Editing a minibinder against a Chloroflexota protein

The target is the pyridoxamine 5'-phosphate oxidase N-terminal domain-containing protein from a Chloroflexota bacterium.

Target sequence: MGRSRMPVEHMRERALSRLRATTSYWLATTRPDGRPHSMPVWGVLVDDEFWFGTGGQKVRNLRHQPYAIVHHESPEDVAIIEGLVERHLFEDAPDAVVAAFAQKYVNPETGEPFDLLEGEGSEDEELWLYSLRVRVGHAWLEGAFLETQTRWEAHGED

Starting binder sequence: MSERAERVAREAVARLREKGLLNPEFSDEEIIRRQMELYERAVARGRGPQQIAMFIASNQADEGLLDPSASKEIAWILLSVIRKH

Structure prediction before any mutation:
């Protein structure tokens, strides 16, 4: 069909680029009793995986239901990813993830980059590093929904 | 509670309250006590300053004690105070 719809791969690449550039994200998780929970987190997108560290209620939620949704602020340019998360010790973080955190999160007053590995990452049921492998993504542009609305799965144009 | 945990929590809470980043329905003493508990728990597990800041910020945001939309500013303030003491 003509030029009325953007190709899926174009919208996927665009959405991931927007997410990669964002510094604060909404993380949606499910409490053990089924009620939704939504809170901002820091994170980095590396090789189609979203990496974030957290403690608190989010740890309990993800222990019971490892499926989560991540999206940036509600802009005119929507990008949403979802999938199963895996937990990791901080010392097991890939070098690329450690570098991405240090590049993205720099103290604006001192220039100090955030060091994801500062400290010991022994077994601690209260603070974990997580990776979300993108299983499903959604994207659209405000005012151009019919041309841009896109849903993709981990293997692209399925 | 350790003397260091108290110095960290009191300074951190003072700075956060000054910037309007704490829930006004909770007193400084309530937030300080909780922050001291989290600090000591993280230290007991060998966490370094940045992980301590992450632990405190994520817990207190989920508990409704601080502004979760200002997580970046809160994290850097916590880290600065932790390193100072």
């Amino acid at each position: 069909m003509g030029r009325s719809r953007m190709p899926v791969e174009h919208m996927r690449e665009r959405a991931l680029s927007r997410l990669r550039a964002t510094t604060s994200y909404w993380l949606a998780t499910t409490r053990p009793d089924g009620r939704p929970h939504s809170m901002p987190v820091w994170g980095v997108l590396v090789d189609d995986e979203f990496w974030f560290g957290t403690g608190g209620q989010k740890v309990r939620n993800l222990r019971h239901q490892p499926y989560a949704i991540v999206h940036h602020e509600s802009p005119e340019d929507v990008a949403i990813i979802e999938g199963l998360v895996e937990r990791h010790l901080f010392e097991d973080a890939p070098d690329a993830v450690v570098a991405a955190f240090a590049q993205k999160y720099v103290n604006p007053e001192t220039g100090e980059p955030f060091d994801l590995l500062e400290g010991e990452g022994s077994e601690d049921e209260e603070l974990w590093l997580y990776s979300l492998r993108v299983r499903v993504g959604h994207a659209w542009l405000e005012g151009a929904f019919l041309e841009t609305q896109t849903r993709w799965e981990a293997h692209g144009e399925d | 509670m350790s003397e260091r945990a108290e110095r960290v929590a009191r300074e951190a809470v003072a700075r956060l309250r000054e910037k309007g980043l704490l829930n006004p329905e909770f007193s400084d003493e309530e937030i300080i006590r909780r922050q001291m508990e989290l600090y000591e728990r993280a230290v007991a597990r060998g966490r370094g300053p940045q992980q301590i800041a992450m632990f405190i910020a994520s817990n207190q945001a989920d508990e409704g004690l601080l502004d979760p939309s200002a997580s970046k500013e809160i994290a850097w303030i916590l880290l600065s105070v932790i390193r100072k003491h």

Nothing here is measured in a laboratory: all structures and effects on binding are model predictions.

The first variant makes the binder edits R41N, R45L and A61K. R41 forms a salt bridge with target E126, R45 with target D124 and E126, and A61 grazes target M39. The variant is predicted to weaken binding. L45 still rests against target D124, but the salt bridges vanish, a likely cost beside this acidic loop. The starting design remains the parent sequence, which is replaced only when a variant improves on it.

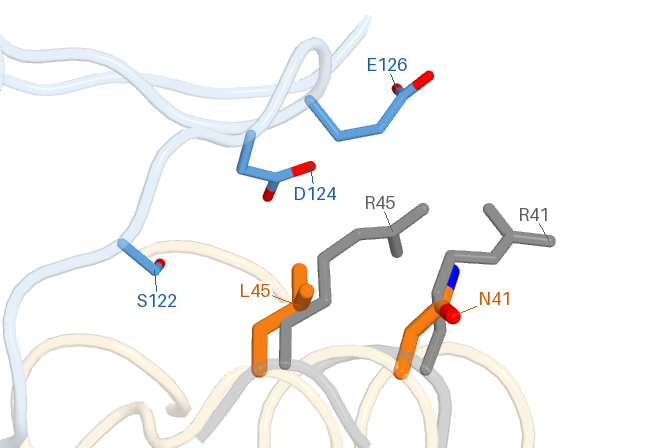
R45L and R41N beside target S122, D124 and E126, with old side chains gray, new ones orange and target residues blue. The close-ups each come from a single predicted structure, whose polar contacts are dashed; the description keeps to bonds found in a majority of the models.

Next come R47F and M54L. Loop residue R47 pairs with target D124 and hydrogen-bonds to the target L127 backbone; M54, in helix 3, lies against target G53, F90, F114 and L127. Predicted binding weakens. F47 keeps its neighbors but cannot make arginine's polar bonds, and L54 loses target F114. Either loss could contribute.

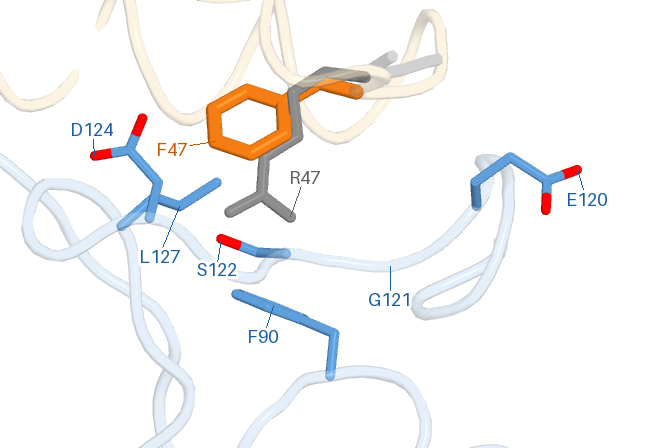
R47F near target S122, D124 and L127.

Q51K and K72E alter helices 3 and 4. Q51 touches target F90 and bonds to the target L116 backbone, while K72 meets target T23 and W42. This pair is predicted to strengthen binding and enters the parent sequence. K51 adds target L127 and bonds to the target E118 backbone; E72 keeps only target W42. Lysine plausibly suits the acidic loop's carbonyl oxygens, though neither edit is tested alone.

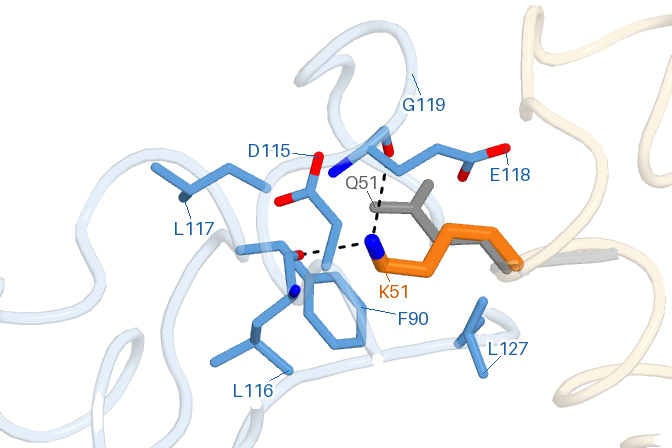
Q51K among target F90, L116, E118 and L127.

S58P and A75V replace a serine bonded to the target G55 backbone and an alanine against target W42. The model predicts much weaker binding. V75 keeps its contact, but P58 loses the hydrogen bond, and binder D62 loses its bond to the target K58 backbone. Proline, lacking an amide hydrogen, probably distorts helix 3.

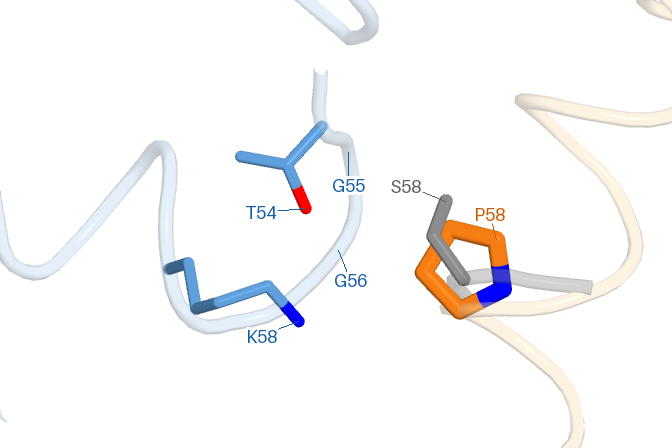
S58P beside target T54, G55 and K58.

R45F and A61P change two helical positions. In the current parent, the R45 backbone bonds to target S122 and A61 brushes target M39. Predicted binding falls sharply. F45 only skims the acidic loop, P61 has no stable partner, and binder R47 and S58 lose hydrogen bonds. A proline in helix 3 is again a likely culprit.

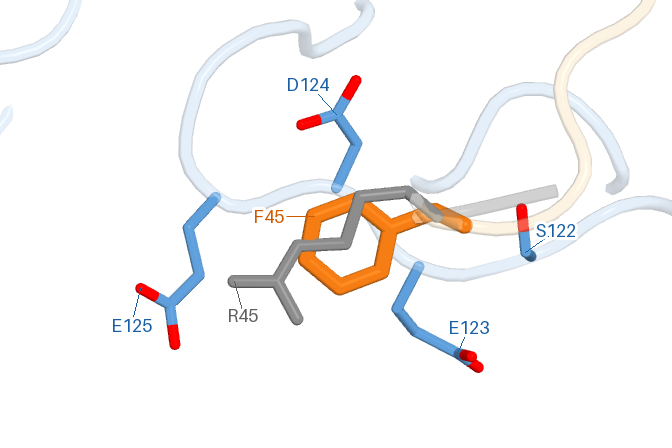
R45F along target S122, E123, D124 and E125.

Another variant combines K51E, D62A, E72L and A75V. K51 bonds to the backbone of target L116 and E118, D62 forms a salt bridge with target K58, and E72 and A75 touch target W42. The set is predicted to weaken binding greatly. The binder cannot be placed reliably, so its new contacts are unknown. Putting negative charge beside an acidic loop while removing a salt bridge may explain the result.

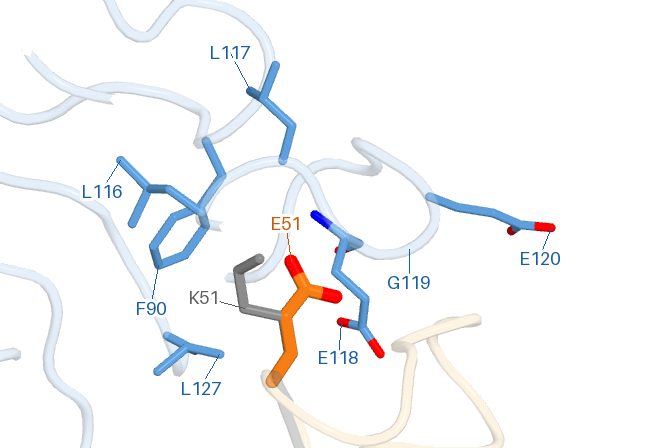
K51E, overlaid on the parent's pose, near target F90, L116, E118 and E120.

Q50Y, K51R, D62A and E72I revisit three of those positions and add Q50, which lies along target F114, D115 and E118. Binding is again predicted to be far weaker, with no trustworthy arrangement of the complex. Both variants remove D62 and make position 72 hydrophobic, casting suspicion on those changes without separating them.

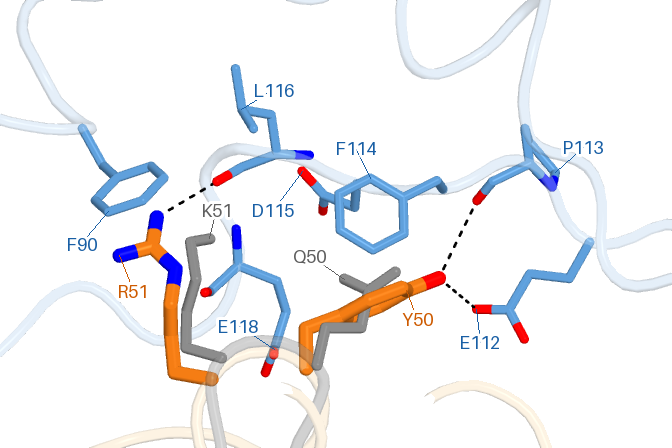
K51R and Q50Y near target F90, F114, D115 and E118.

The next edits are R47Q, M54V, N59S and R83I. R47 holds target D124 and L127, M54 sits among hydrophobic side chains, N59 touches target G56, and R83 pairs with target E112. Together they are predicted to weaken binding. Q47 and S59 make only glancing contact, I83 has no lasting partner, and V54 reaches only target F114. Valine may be too short for this pocket, and the lost salt bridges may add to the cost.

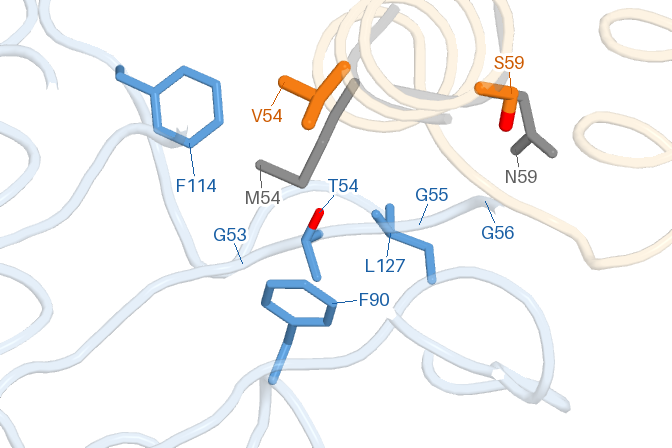
M54V and N59S with target G53, G56, F90, F114 and L127.

M54L, A75I and S80D change that same pocket residue, the alanine on target W42, and a helix 4 serine with no regular partner. Predicted binding strengthens, and all three are carried forward. L54 retains target G53, F114 and L127, I75 rests on target W42, and D80 gains a hydrogen bond to target N107. That bond and a larger hydrophobic group against tryptophan could both help. Leucine's acceptance here points to R47F as the likelier problem in the earlier pair.

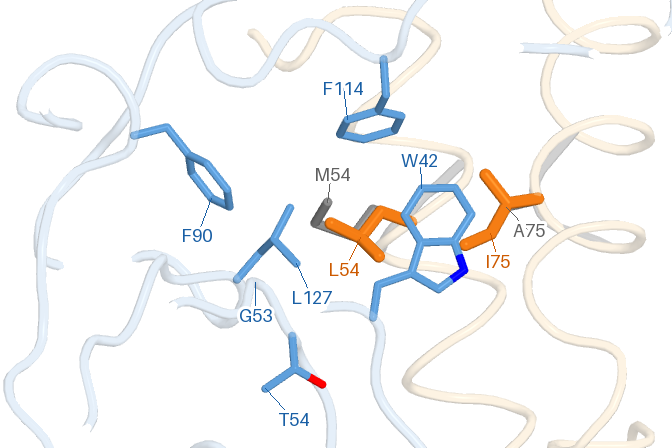
M54L and A75I with target W42, G53, F114 and L127.

R45M, A61F, D62T and E72S follow. R45 now skims the acidic loop, A61 grazes target M39, D62 bonds to target Q57 and K58, and E72 touches target W42. The variant is predicted to weaken binding severely. M45 and F61 pack more closely and S72 bonds to target S24 and W42, yet T62 loses the salt bridge and the bonds to the target backbone. Extra contacts elsewhere apparently cannot replace that aspartate.

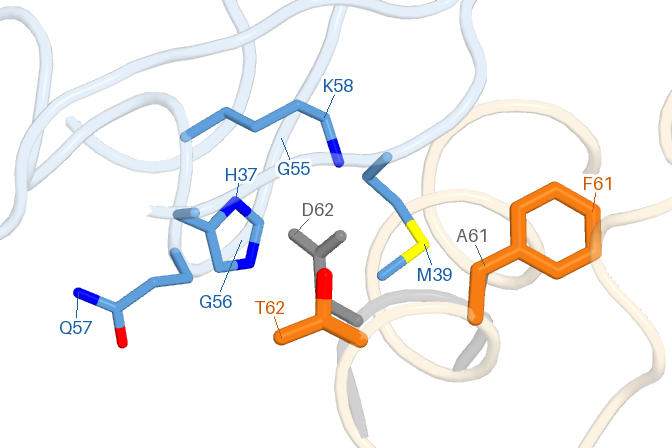
D62T and A61F near target M39, Q57 and K58.

L54F and S58Q enlarge the leucine beside target F114 and L127 and the serine bonded to target G55. Weaker binding is predicted. F54 additionally reaches target W42, and Q58 trades the serine's bond for others to target T54 and K58, while binder K51 loses a bond to target D115. The contacts give no clear explanation, though crowding is possible.

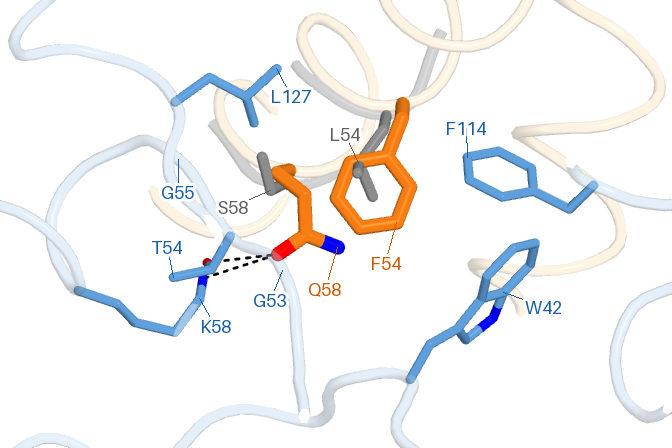
L54F and S58Q among target W42, T54, G55, K58 and F114.

Of the edits L22V, Q50M and L65Q, only the middle one changes an interface residue: Q50 bonds to the backbone of target P113 and D115. Predicted binding is essentially unchanged, so the parent sequence stays. M50 lies along target E112, F114, D115 and E118, perhaps offsetting lost hydrogen bonds with packing. V22 and Q65 remain unengaged.

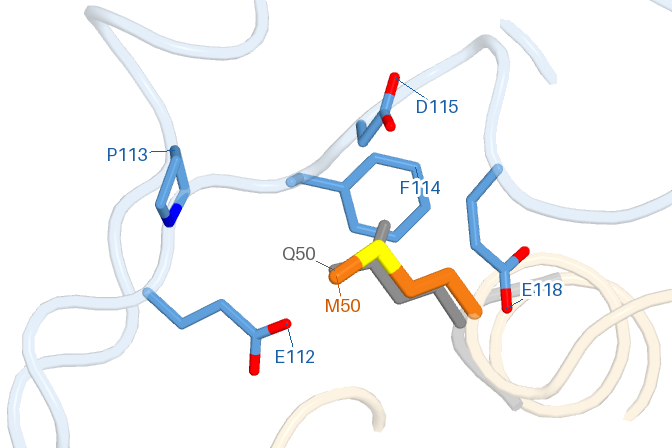
Q50M beside target E112, F114, D115 and E118.

Q50M returns with R45A, N59V and L79V, whose original residues lightly touch target D124 to E126, target G55 and G56, and target N107, respectively. This combination is predicted to strengthen binding and becomes the parent sequence. M50 packs as before, while A45 settles against target D124 and bonds through its backbone to target S122. Both valines make marginal contact, and binder R83 gains a salt bridge to target E118. Since Q50M brought no gain in other company, its new partners probably matter.

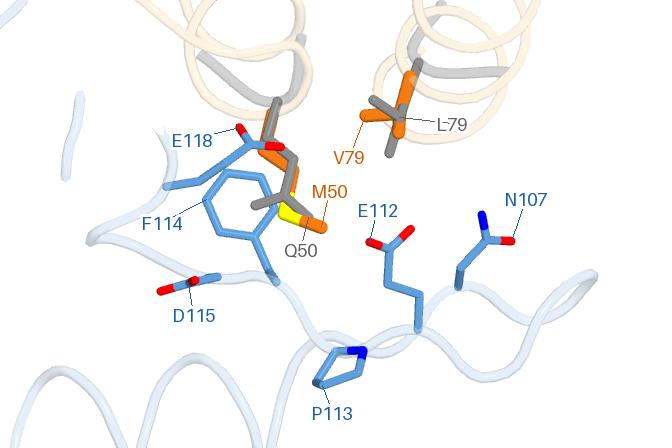
Q50M and L79V near target N107, E112, F114 and E118.

E40D, K51H and E72D alter an unengaged glutamate, the lysine bonded to target L116 and E118, and the glutamate on target W42. Predicted binding holds about level, and the edits are not kept. H51 preserves the bonds to the target backbone and D72 adds one to target W42, suggesting that similar bonding chemistry can substitute here.

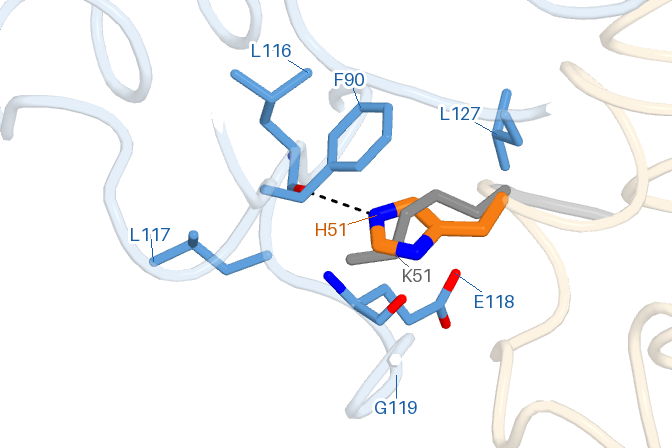
K51H among target F90, L116 and E118.

R41K and R83G replace two arginines, the first paired with target E126 and the second with target E112 and E118. The model predicts little change in binding, and the parent stands. K41 keeps its salt bridge, whereas G83 loses both, so those at position 83 appear dispensable.

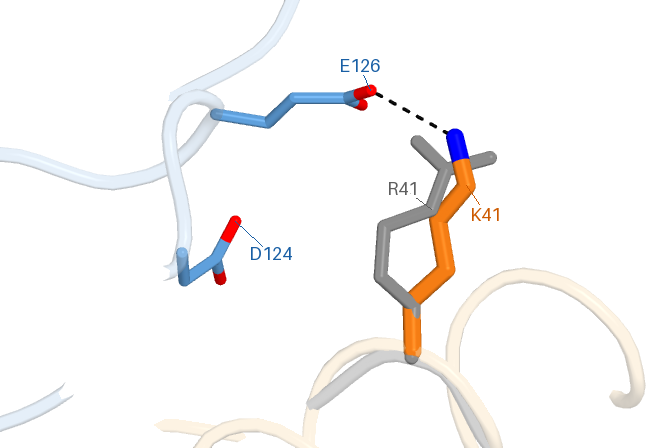
R41K beside target D124 and E126.

P49Y, K51Y and W76L come together. P49 brushes target E118, K51 bonds to the neighboring backbone, and W76 nestles among target W42, Y105, V106, N107, P108 and F114. The edits are predicted to weaken binding greatly. Y49 gains bonds to target E112 and E118, but Y51 loses lysine's hydrogen bonds and L76 reaches only target N107 and P108. Leaving the aromatic pocket underfilled probably accounts for part of the loss.

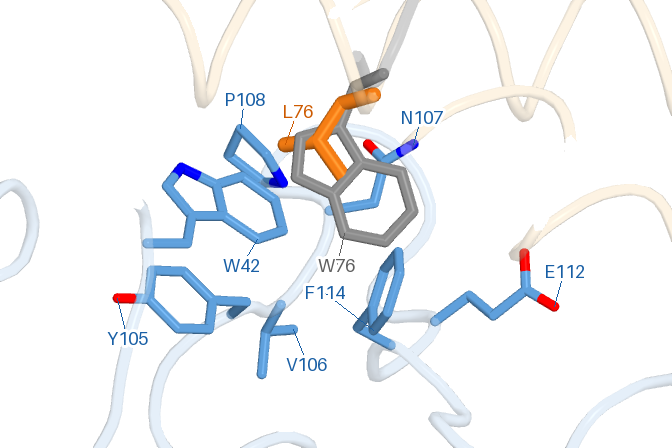
W76L among target W42, Y105, N107, P108 and F114.

The best design carries R45A, Q50M, Q51K, M54L, N59V, K72E, A75I, L79V and S80D. It is predicted to bind far more strongly than the starting design, and its interface is modelled with confidence.

Final binder sequence: MSERAERVAREAVARLREKGLLNPEFSDEEIIRRQMELYERAVAAGRGPMKIALFIASVQADEGLLDPSASEEIIWILVDVIRKH

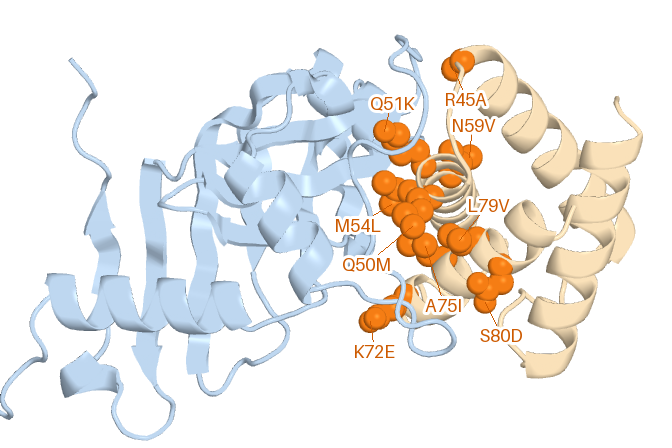
The final complex, with the target pale blue, the binder pale orange and side chains that differ from the start as orange spheres.

Against this target, the predictions favor a hydrophobic center on binder helices 3 and 4: tryptophan at 76 between target W42 and F114, isoleucine at 75 against target W42, and leucine at 54 among target F90, F114 and L127, with binder M50 and F55 alongside. Around it they favor polar anchors: aspartate at 62 for target Q57 and K58, arginine at 47 and lysine or histidine at 51 for the target backbone, and aspartate at 80 for target N107. An acidic residue suits position 72, and small residues suit 45 and 58.

Because the edits come in groups, these preferences are inferences. The predictions argue against proline at 58 or 61, removing D62, shrinking W76, valine or phenylalanine at 54, and negative charge at 51 beside the target's acidic loop.